Editing a nanobody against fish CD59

The surface this nanobody covers on CD59 glycoprotein isoform X1, from the fish Notolabrus celidotus, spans a short helix and the neighbouring strands. The helix carries acidic and hydrophobic side chains, while the strands present aromatic rings with lysines nearby. All structures and binding effects here are computed, reflecting a prediction model's judgement of the interface rather than any measurement.

Target sequence: MSQTGLSEVFLLATAEKLTTEKTDWGKCSALDCHRCVSKKAGGPCELTVETCNPEKGACAAARFLRAPFGQYQKCMRLEDCEMLQTNSFININCCTEDMCNSF

Starting nanobody: QVQLAESGGGLVQPGGSLRLSCSASGGTSGIFRMGWYRQAPGKQRELVASIYTNAGGTTNYADSVKGRFTISRDNVEKRVYLEMNNLKPEDTAVYYCNALDLFDEYWGQGTQVTVSS

The two are predicted to dock like this:
Amino acid sequence: MSQTGLSEVFLLATAEKLTTEKTDWGKCSALDCHRCVSKKAGGPCELTVETCNPEKGACAAARFLRAPFGQYQKCMRLEDCEMLQTNSFININCCTEDMCNSF
Amino acid sequence: QVQLAESGGGLVQPGGSLRLSCSASGGTSGIFRMGWYRQAPGKQRELVASIYTNAGGTTNYADSVKGRFTISRDNVEKRVYLEMNNLKPEDTAVYYCNALDLFDEYWGQGTQVTVSS
Repeated sequence: MSQTGLSEVFLLATAEKLTTEKTDWGKCSALDCHRCVSKKAGGPCELTVETCNPEKGACAAARFLRAPFGQYQKCMRLEDCEMLQTNSFININCCTEDMCNSF
Repeated sequence: QVQLAESGGGLVQPGGSLRLSCSASGGTSGIFRMGWYRQAPGKQRELVASIYTNAGGTTNYADSVKGRFTISRDNVEKRVYLEMNNLKPEDTAVYYCNALDLFDEYWGQGTQVTVSS
């Protein structure tokens, strides 16, 4: 079994880091996202507001495409959210503006 | 339902090497990211390295460990490894295995790494 080379990893990590850093003078506040998590279709959740930890640079809105068809809206690391966009079990939208993760 | 078991921690001299291992068991089919965090006394837990389960196996590293640590994954046995080279006293911490599935985040019990003369 072979392991992935450092050069490929370093290039990908560098690109992701550059695209997700918030170093602008005009962005002094943390990201706010809708928060609602339901682990099954029709499950209860009260829509609230989550103020994201600094490392979570995205708002996510996701619906599961397999039973029990759960869904969530929450703060997420942008790279995690984007990785889930390639997963066939979930339909997920990722955005980086306050409260942008509506269905 | 996911259980994570770490091994490989210990005491090592500066400049030395260690290899941490983490195995995942239980309902592991939804896991899309595994990795390692560490926490030194009095400090916040920080990401050390992560790896995605997709075909590319995309990895991410903290700046403080780049070039010294390598994360890898055993596709057959649901394991991740952290190879730690050129260890420094500031790497002393409890290292936690971490896994994310589509809904939940899971943590191991932690393994102590101590780098001391």

Numbering is sequential along each chain and follows no antibody scheme. At the start, the binder's CDR1 and CDR2 loops face the helix, and CDR3 lies across the strands. Each candidate is made from, and compared with, the best design so far, called the incumbent.

Q: What does Thr59Phe do in CDR2?

A: It is predicted to leave binding about the same. Neither side chain keeps a steady contact with the target, so the added ring seems to have nothing to grip. The incumbent stays.

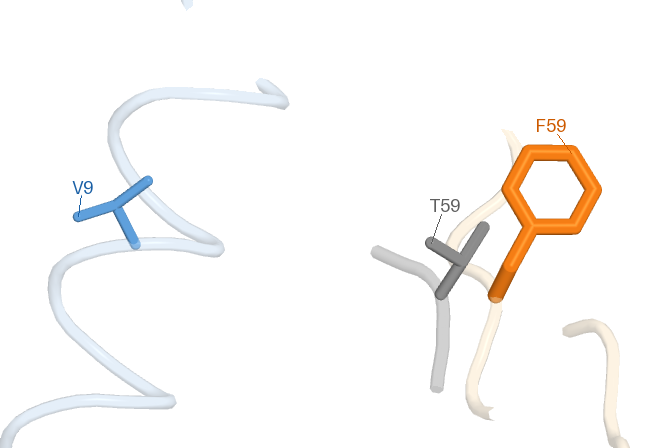
Thr59Phe with target Val9, showing the old side chain in gray, the new one in orange and the target in blue. Throughout, dashed lines are the polar contacts of just the one model drawn; the description keeps to bonds found in a majority of the models.

Q: How does Phe103Tyr fare in CDR3?

A: This edit is expected to enhance affinity and is carried forward. The ring stays against target Lys39, Phe64 and Tyr72, gives up Val37, Ser38 and Gly70, and the residue gains a backbone hydrogen bond to target Lys74. An aromatic ring with a polar tip may suit this partly charged patch.

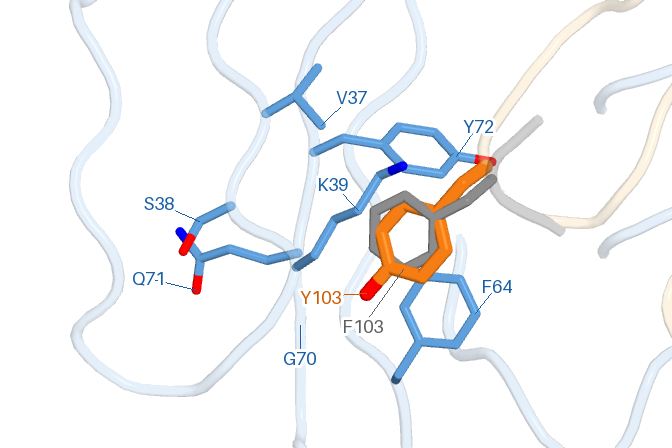
Phe103Tyr with target Val37, Lys39, Phe64 and Tyr72.

Q: What about Leu100Val + Leu102Phe, also in CDR3?

A: The pair is predicted to boost binding and joins the incumbent. Val100 gives up leucine's contact with target Asp80. Phe102 keeps the contact with target Phe64 and the backbone hydrogen bond to Tyr72, and also reaches Leu84 and Asn87. The larger ring plausibly fills the space between strand and helix, though neither edit is tested alone.

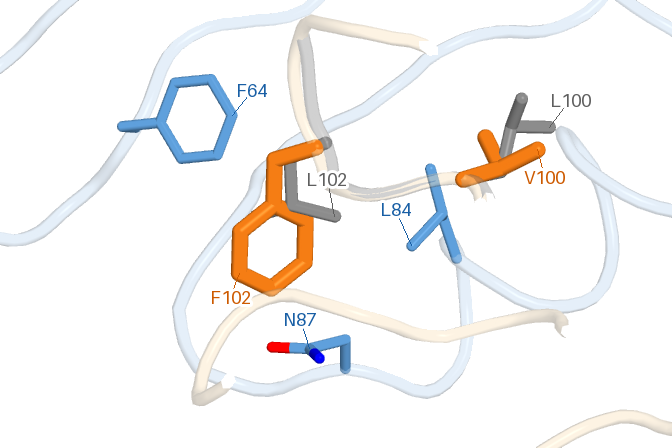
Leu100Val + Leu102Phe with target Phe64, Leu84 and Asn87, the old binder laid onto the new pose.

Q: What follows from Phe32Leu + Tyr52Lys, in CDR1 and CDR2?

A: A large reduction in affinity is expected, and the pair is dropped. In the incumbent, Phe32 rests on target Asp80, Met83 and Leu84, while Tyr52 lies against Glu79, Asp80 and Met83 and hydrogen-bonds to the side chain and backbone of Asp80. With both rings gone, no reliable pose emerges, and the blame cannot be divided.

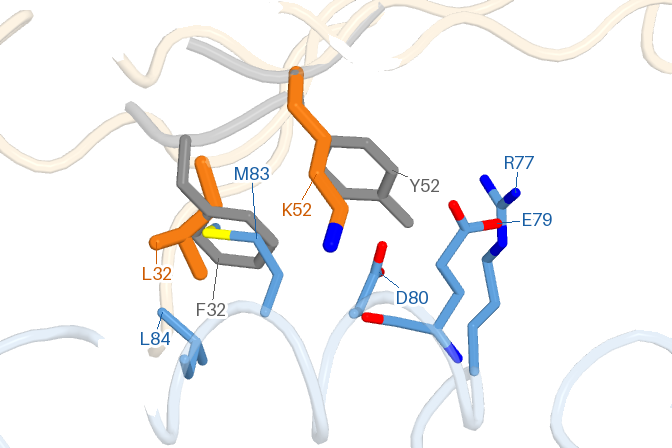
Phe32Leu + Tyr52Lys laid onto the earlier pose, with target Glu79, Asp80, Met83 and Leu84.

Q: And Phe32Lys + Tyr52Arg?

A: These edits are predicted to diminish binding sharply and are discarded. Positive charges might seem a match for target Glu79 and Asp80, yet the candidate cannot be placed with confidence. Flexible, charged chains probably cover the helix's hydrophobic side chains poorly.

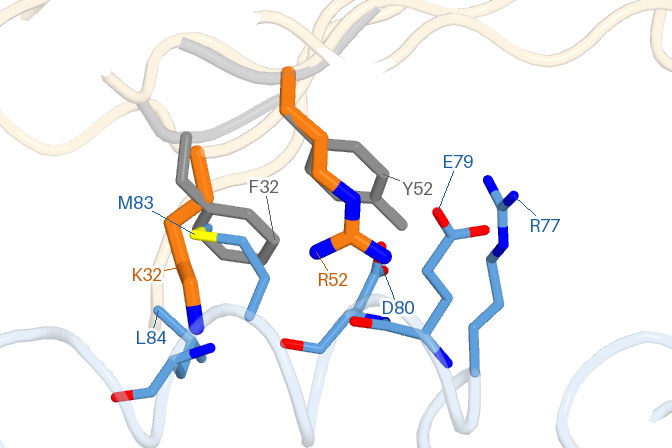
Phe32Lys + Tyr52Arg laid onto the earlier pose, with target Glu79, Asp80, Met83 and Leu84.

Q: What does Phe32Lys do alone?

A: It is expected to reduce affinity greatly, so Phe32 stays. This edit is enough to leave the pose uncertain, which suggests that the spot beside target Met83 and Leu84 needs a nonpolar partner despite the nearby Asp80.

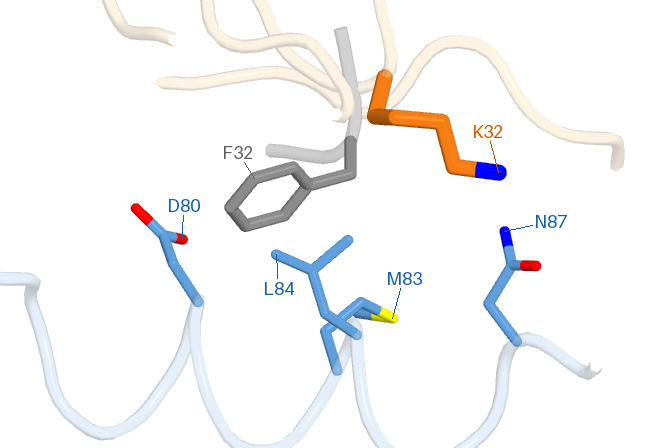
Phe32Lys with target Asp80, Met83 and Leu84.

Q: What happens with Tyr103Ser?

A: Binding is predicted to diminish, and the edit is set aside. Tyrosine covers target Val37, Lys39, Phe64 and Tyr72, whereas serine only grazes Lys74 and looks too small for the patch. Binder Phe102 shifts its backbone hydrogen bond from target Tyr72 to Lys74, and binder Asp104 loses its salt bridge to target Lys39.

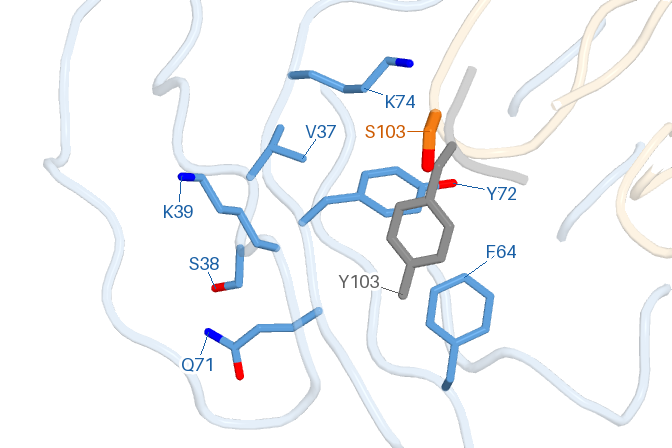
Tyr103Ser with target Val37, Lys39, Phe64, Tyr72 and Lys74.

Q: How does Gly30Asn in CDR1 compare?

A: It is expected to enhance affinity and enters the incumbent. Neither residue touches the target steadily, although binder Phe102 now reaches target Ile90. Replacing a flexible glycine might steady the loop, but the contacts do not establish a cause.

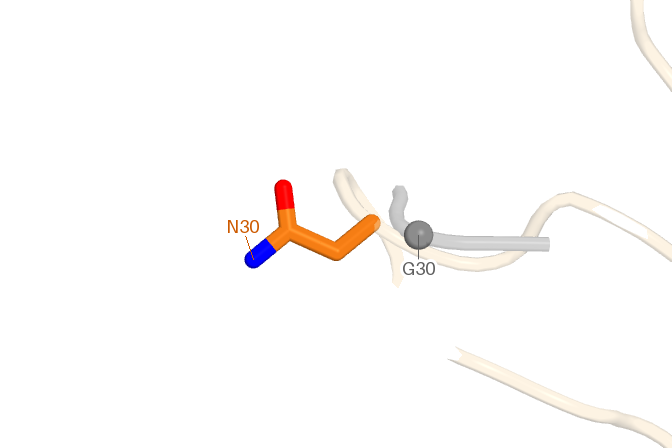
Gly30Asn, with no target residue close enough to draw.

Q: What comes of Phe102Leu + Tyr103Phe?

A: Restoring these starting residues is predicted to diminish binding, so the incumbent holds. Leu102 keeps target Phe64 but loses Leu84 and Ile90, and binder Tyr52 loses its bond to the backbone of target Asp80. Phe103 adds target Ser38 and Gly70 and retains the backbone bond to Lys74, so that bond alone cannot explain tyrosine's earlier advantage.

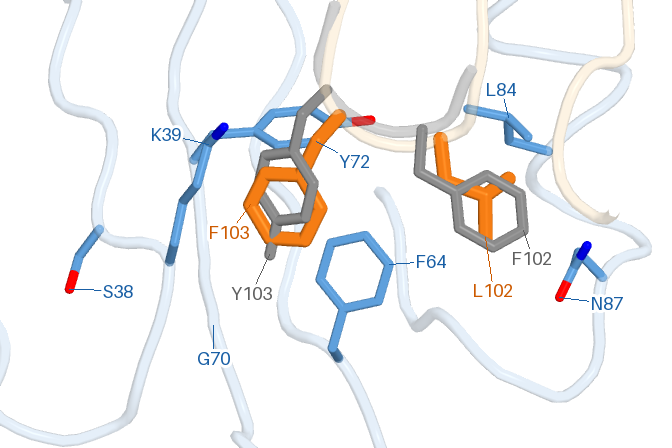
Phe102Leu + Tyr103Phe with target Lys39, Phe64, Tyr72 and Leu84.

Q: What is the effect of Arg33Pro in CDR1?

A: Affinity is expected to fall steeply, and the edit is rejected. Arg33 forms a salt bridge with target Asp80, despite lying against the like-charged Arg77. Proline cannot form that bridge and may also distort the loop. The binder adopts another pose, with Pro33 against target Phe64, Phe89 and Ile90.

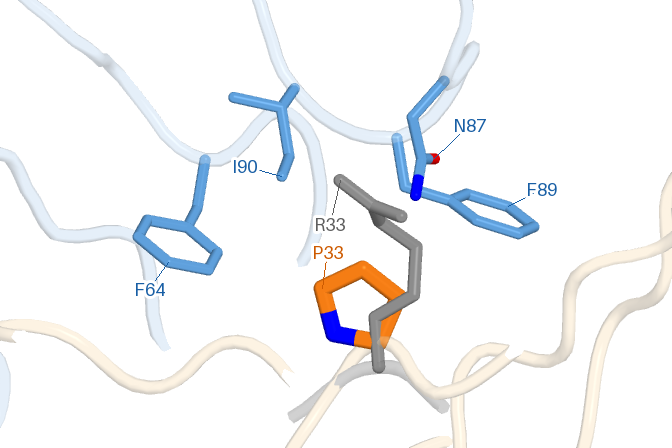
Arg33Pro with target Phe64, Phe89 and Ile90, the old binder laid onto the new pose.

Q: How about Val100His + Asp104Trp in CDR3?

A: Together they are predicted to diminish binding greatly and are not kept. His100, like valine, only brushes target Asp80. Trp104 trades the salt bridge with target Lys39 for contact with Lys39, Lys40 and Ala41 and a hydrogen bond to the backbone of Ser38. Binder Tyr37, Tyr52 and Asn60 lose hydrogen bonds to target Arg77, the Asp80 backbone and Glu79 respectively, hinting that the pair unsettles the helix side too.

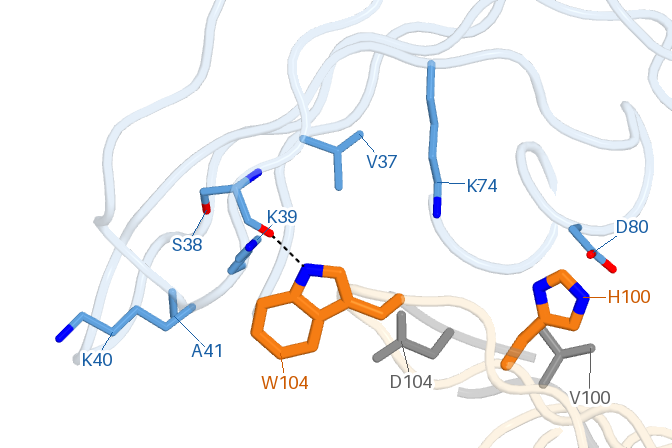
Val100His + Asp104Trp with target Ser38, Lys39, Lys40, Ala41 and Asp80.

Q: Where does Arg33Asn lead?

A: It is expected to reduce affinity markedly, and Arg33 remains. The bridge to target Asp80 disappears and the pose changes, leaving Asn33 only glancing off target Asn87. Since asparagine lacks proline's backbone constraint, the lost positive charge is a likely common cause.

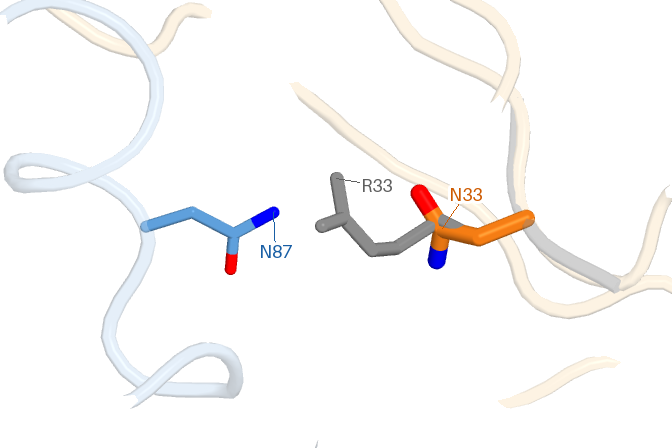
Arg33Asn with target Asn87, the old binder laid onto the new pose.

Q: What does Tyr52Arg do by itself?

A: Predicted binding diminishes severely, and the edit is discarded. Even with binder Phe32 intact, no dependable pose forms. Arginine's charge apparently cannot replace a ring lying against target Glu79, Asp80 and Met83.

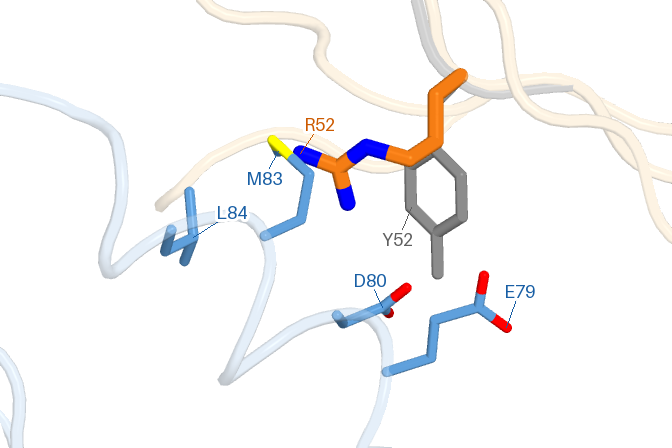
Tyr52Arg laid onto the earlier pose, with target Glu79, Asp80 and Met83.

Q: How does Tyr103Glu turn out?

A: It is expected to reduce affinity substantially, so tyrosine stays. Glutamate forms a salt bridge with target Lys39 but loses Val37, Phe64, Tyr72 and the backbone bond to Lys74. Binder Glu105 also comes near the like-charged target Glu55. An exposed ion pair seems a poor trade for the ring's contacts.

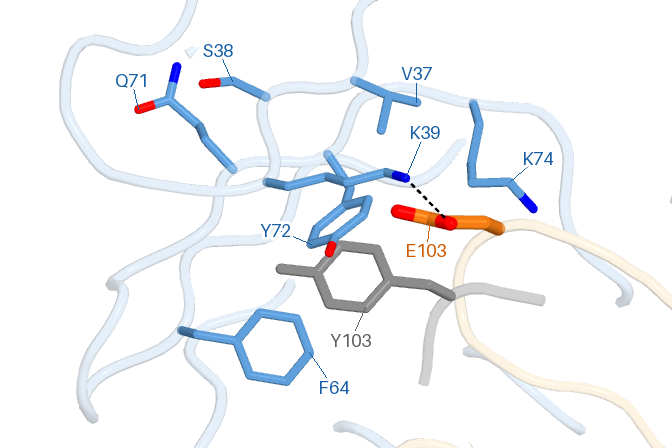
Tyr103Glu with target Lys39, Phe64, Tyr72 and Lys74.

Q: What results from Phe32Arg + Tyr52Arg?

A: This combination is predicted to diminish binding drastically and is dropped. Both rings are gone from the target helix, and the placement is unreliable. Tyr52Arg alone already does this, so little can be learned about Arg32.

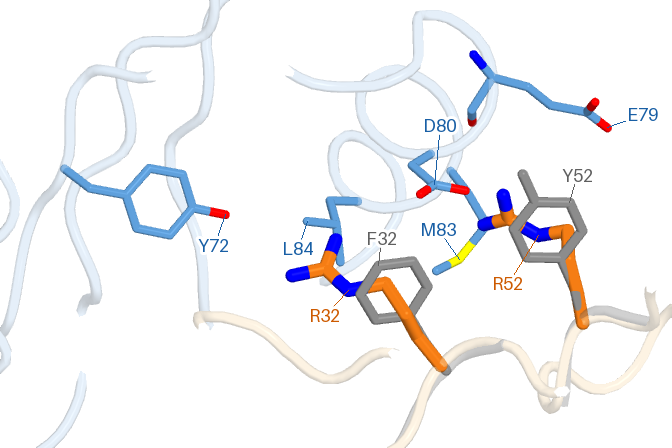
Phe32Arg + Tyr52Arg laid onto the earlier pose, with target Glu79, Asp80, Met83 and Leu84.

Q: And Arg33Lys + Tyr52Phe?

A: Expected affinity is essentially unchanged, and the incumbent is retained. Lys33 bridges to both target Glu79 and Asp80. Phe52 loses the hydrogen bonds to Asp80 but still lies against Glu79 and Met83, while binder Glu105 gains a salt bridge to target Arg77. Keeping the charge and the ring appears sufficient, though gains may be masking losses.

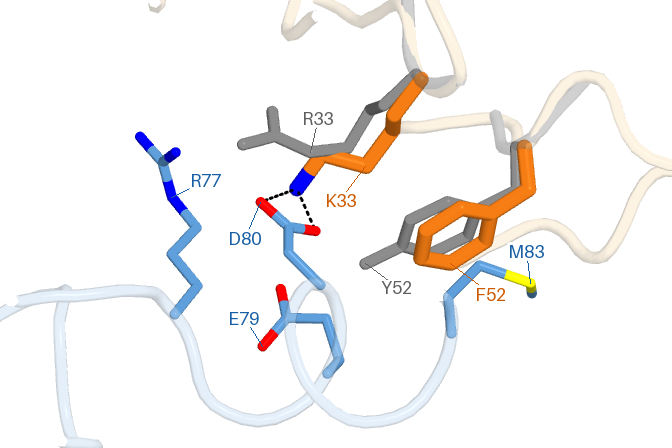
Arg33Lys + Tyr52Phe with target Arg77, Glu79, Asp80 and Met83.

Q: What does Tyr103Leu bring?

A: A large drop in binding is predicted, and the edit is left behind. Leucine loses target Val37 but keeps Lys39, Phe64, Tyr72 and the backbone bond to Lys74. A flat ring may fit better, but the contacts do not explain why leucine fares worse than serine.

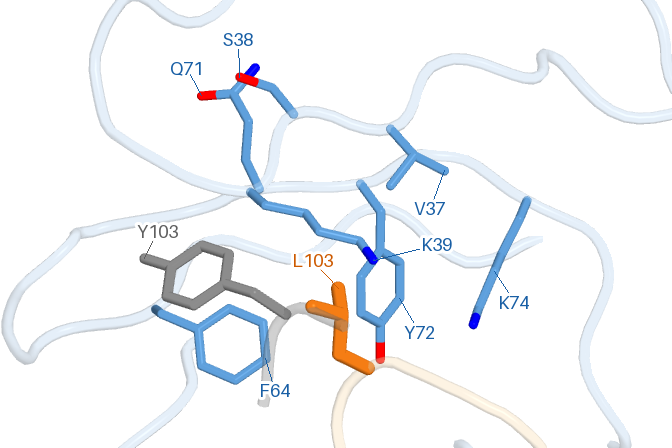
Tyr103Leu with target Val37, Lys39, Phe64, Tyr72 and Lys74.

Q: How does Phe32Ile + Tyr103Lys perform?

A: The pair is expected to reduce affinity and is not adopted. Ile32 preserves the contacts with target Asp80 and Leu84. Lys103 keeps target Tyr72 and Lys74 and hydrogen-bonds to the backbone of Ser38, but loses Val37, Lys39 and Phe64. Binder Asp104 also loses its salt bridge. The disruption centres on CDR3, though neither edit is isolated.

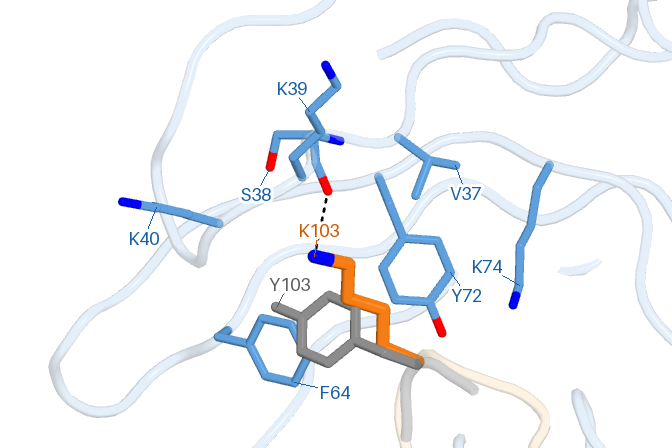
Phe32Ile + Tyr103Lys with target Ser38, Lys39, Phe64, Tyr72 and Lys74.

Q: What about Tyr52Met?

A: It is predicted to diminish binding, so Tyr52 stays. Methionine merely skims target Glu79 and Asp80, losing Met83 and the hydrogen bonds, and binder Tyr37 loses its bond to target Arg77. A flexible nonpolar chain seems to preserve the pose without matching the ring's fit.

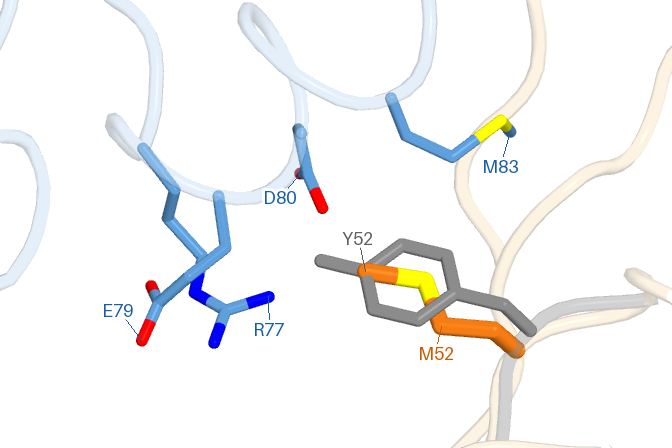
Tyr52Met with target Arg77, Glu79, Asp80 and Met83.

The best design overall carries Gly30Asn + Leu100Val + Leu102Phe + Phe103Tyr. Its interface is modelled with confidence, and it is predicted to bind far better than the start.

Final nanobody: QVQLAESGGGLVQPGGSLRLSCSASGGTSNIFRMGWYRQAPGKQRELVASIYTNAGGTTNYADSVKGRFTISRDNVEKRVYLEMNNLKPEDTAVYYCNAVDFYDEYWGQGTQVTVSS

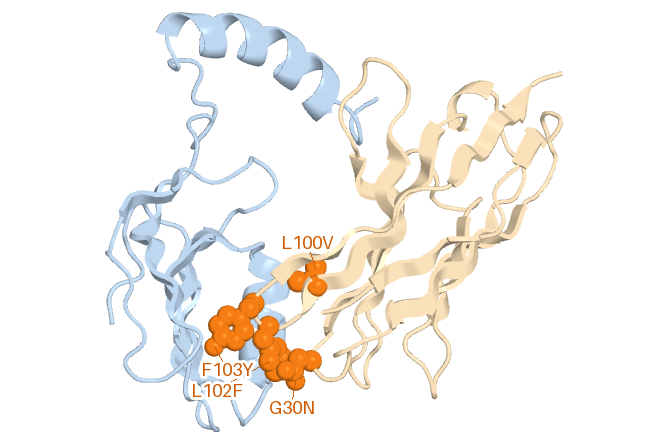
The final complex, with the target in pale blue, the binder in pale orange and side chains that differ from the start as orange spheres.

At the target helix, the predictions favor a hydrophobic side chain at binder position 32 against Leu84, a positive charge at 33 for Asp80, and an aromatic ring at 52 against Glu79 and Met83. The best design uses Phe32, Arg33 and Tyr52, supported by binder Asn54 on target Met83 and by framework Tyr37 and Asn60 hydrogen-bonding to target Arg77 and Glu79.

On the strands, they favor tyrosine at binder position 103 over target Val37, Lys39, Phe64 and Tyr72. Binder Phe102, reaching from target Phe64 to Leu84 and Ile90, and Asp104, paired with target Lys39, also appear useful, although both are only tested in paired edits. Asn30 is favored without any steady contact of its own.

The predictions argue against positive charges at binder positions 32 and 52, a neutral residue at 33, and non-aromatic side chains at 103. On this surface, a nearby opposite charge is a poor reason to give up a well-seated ring.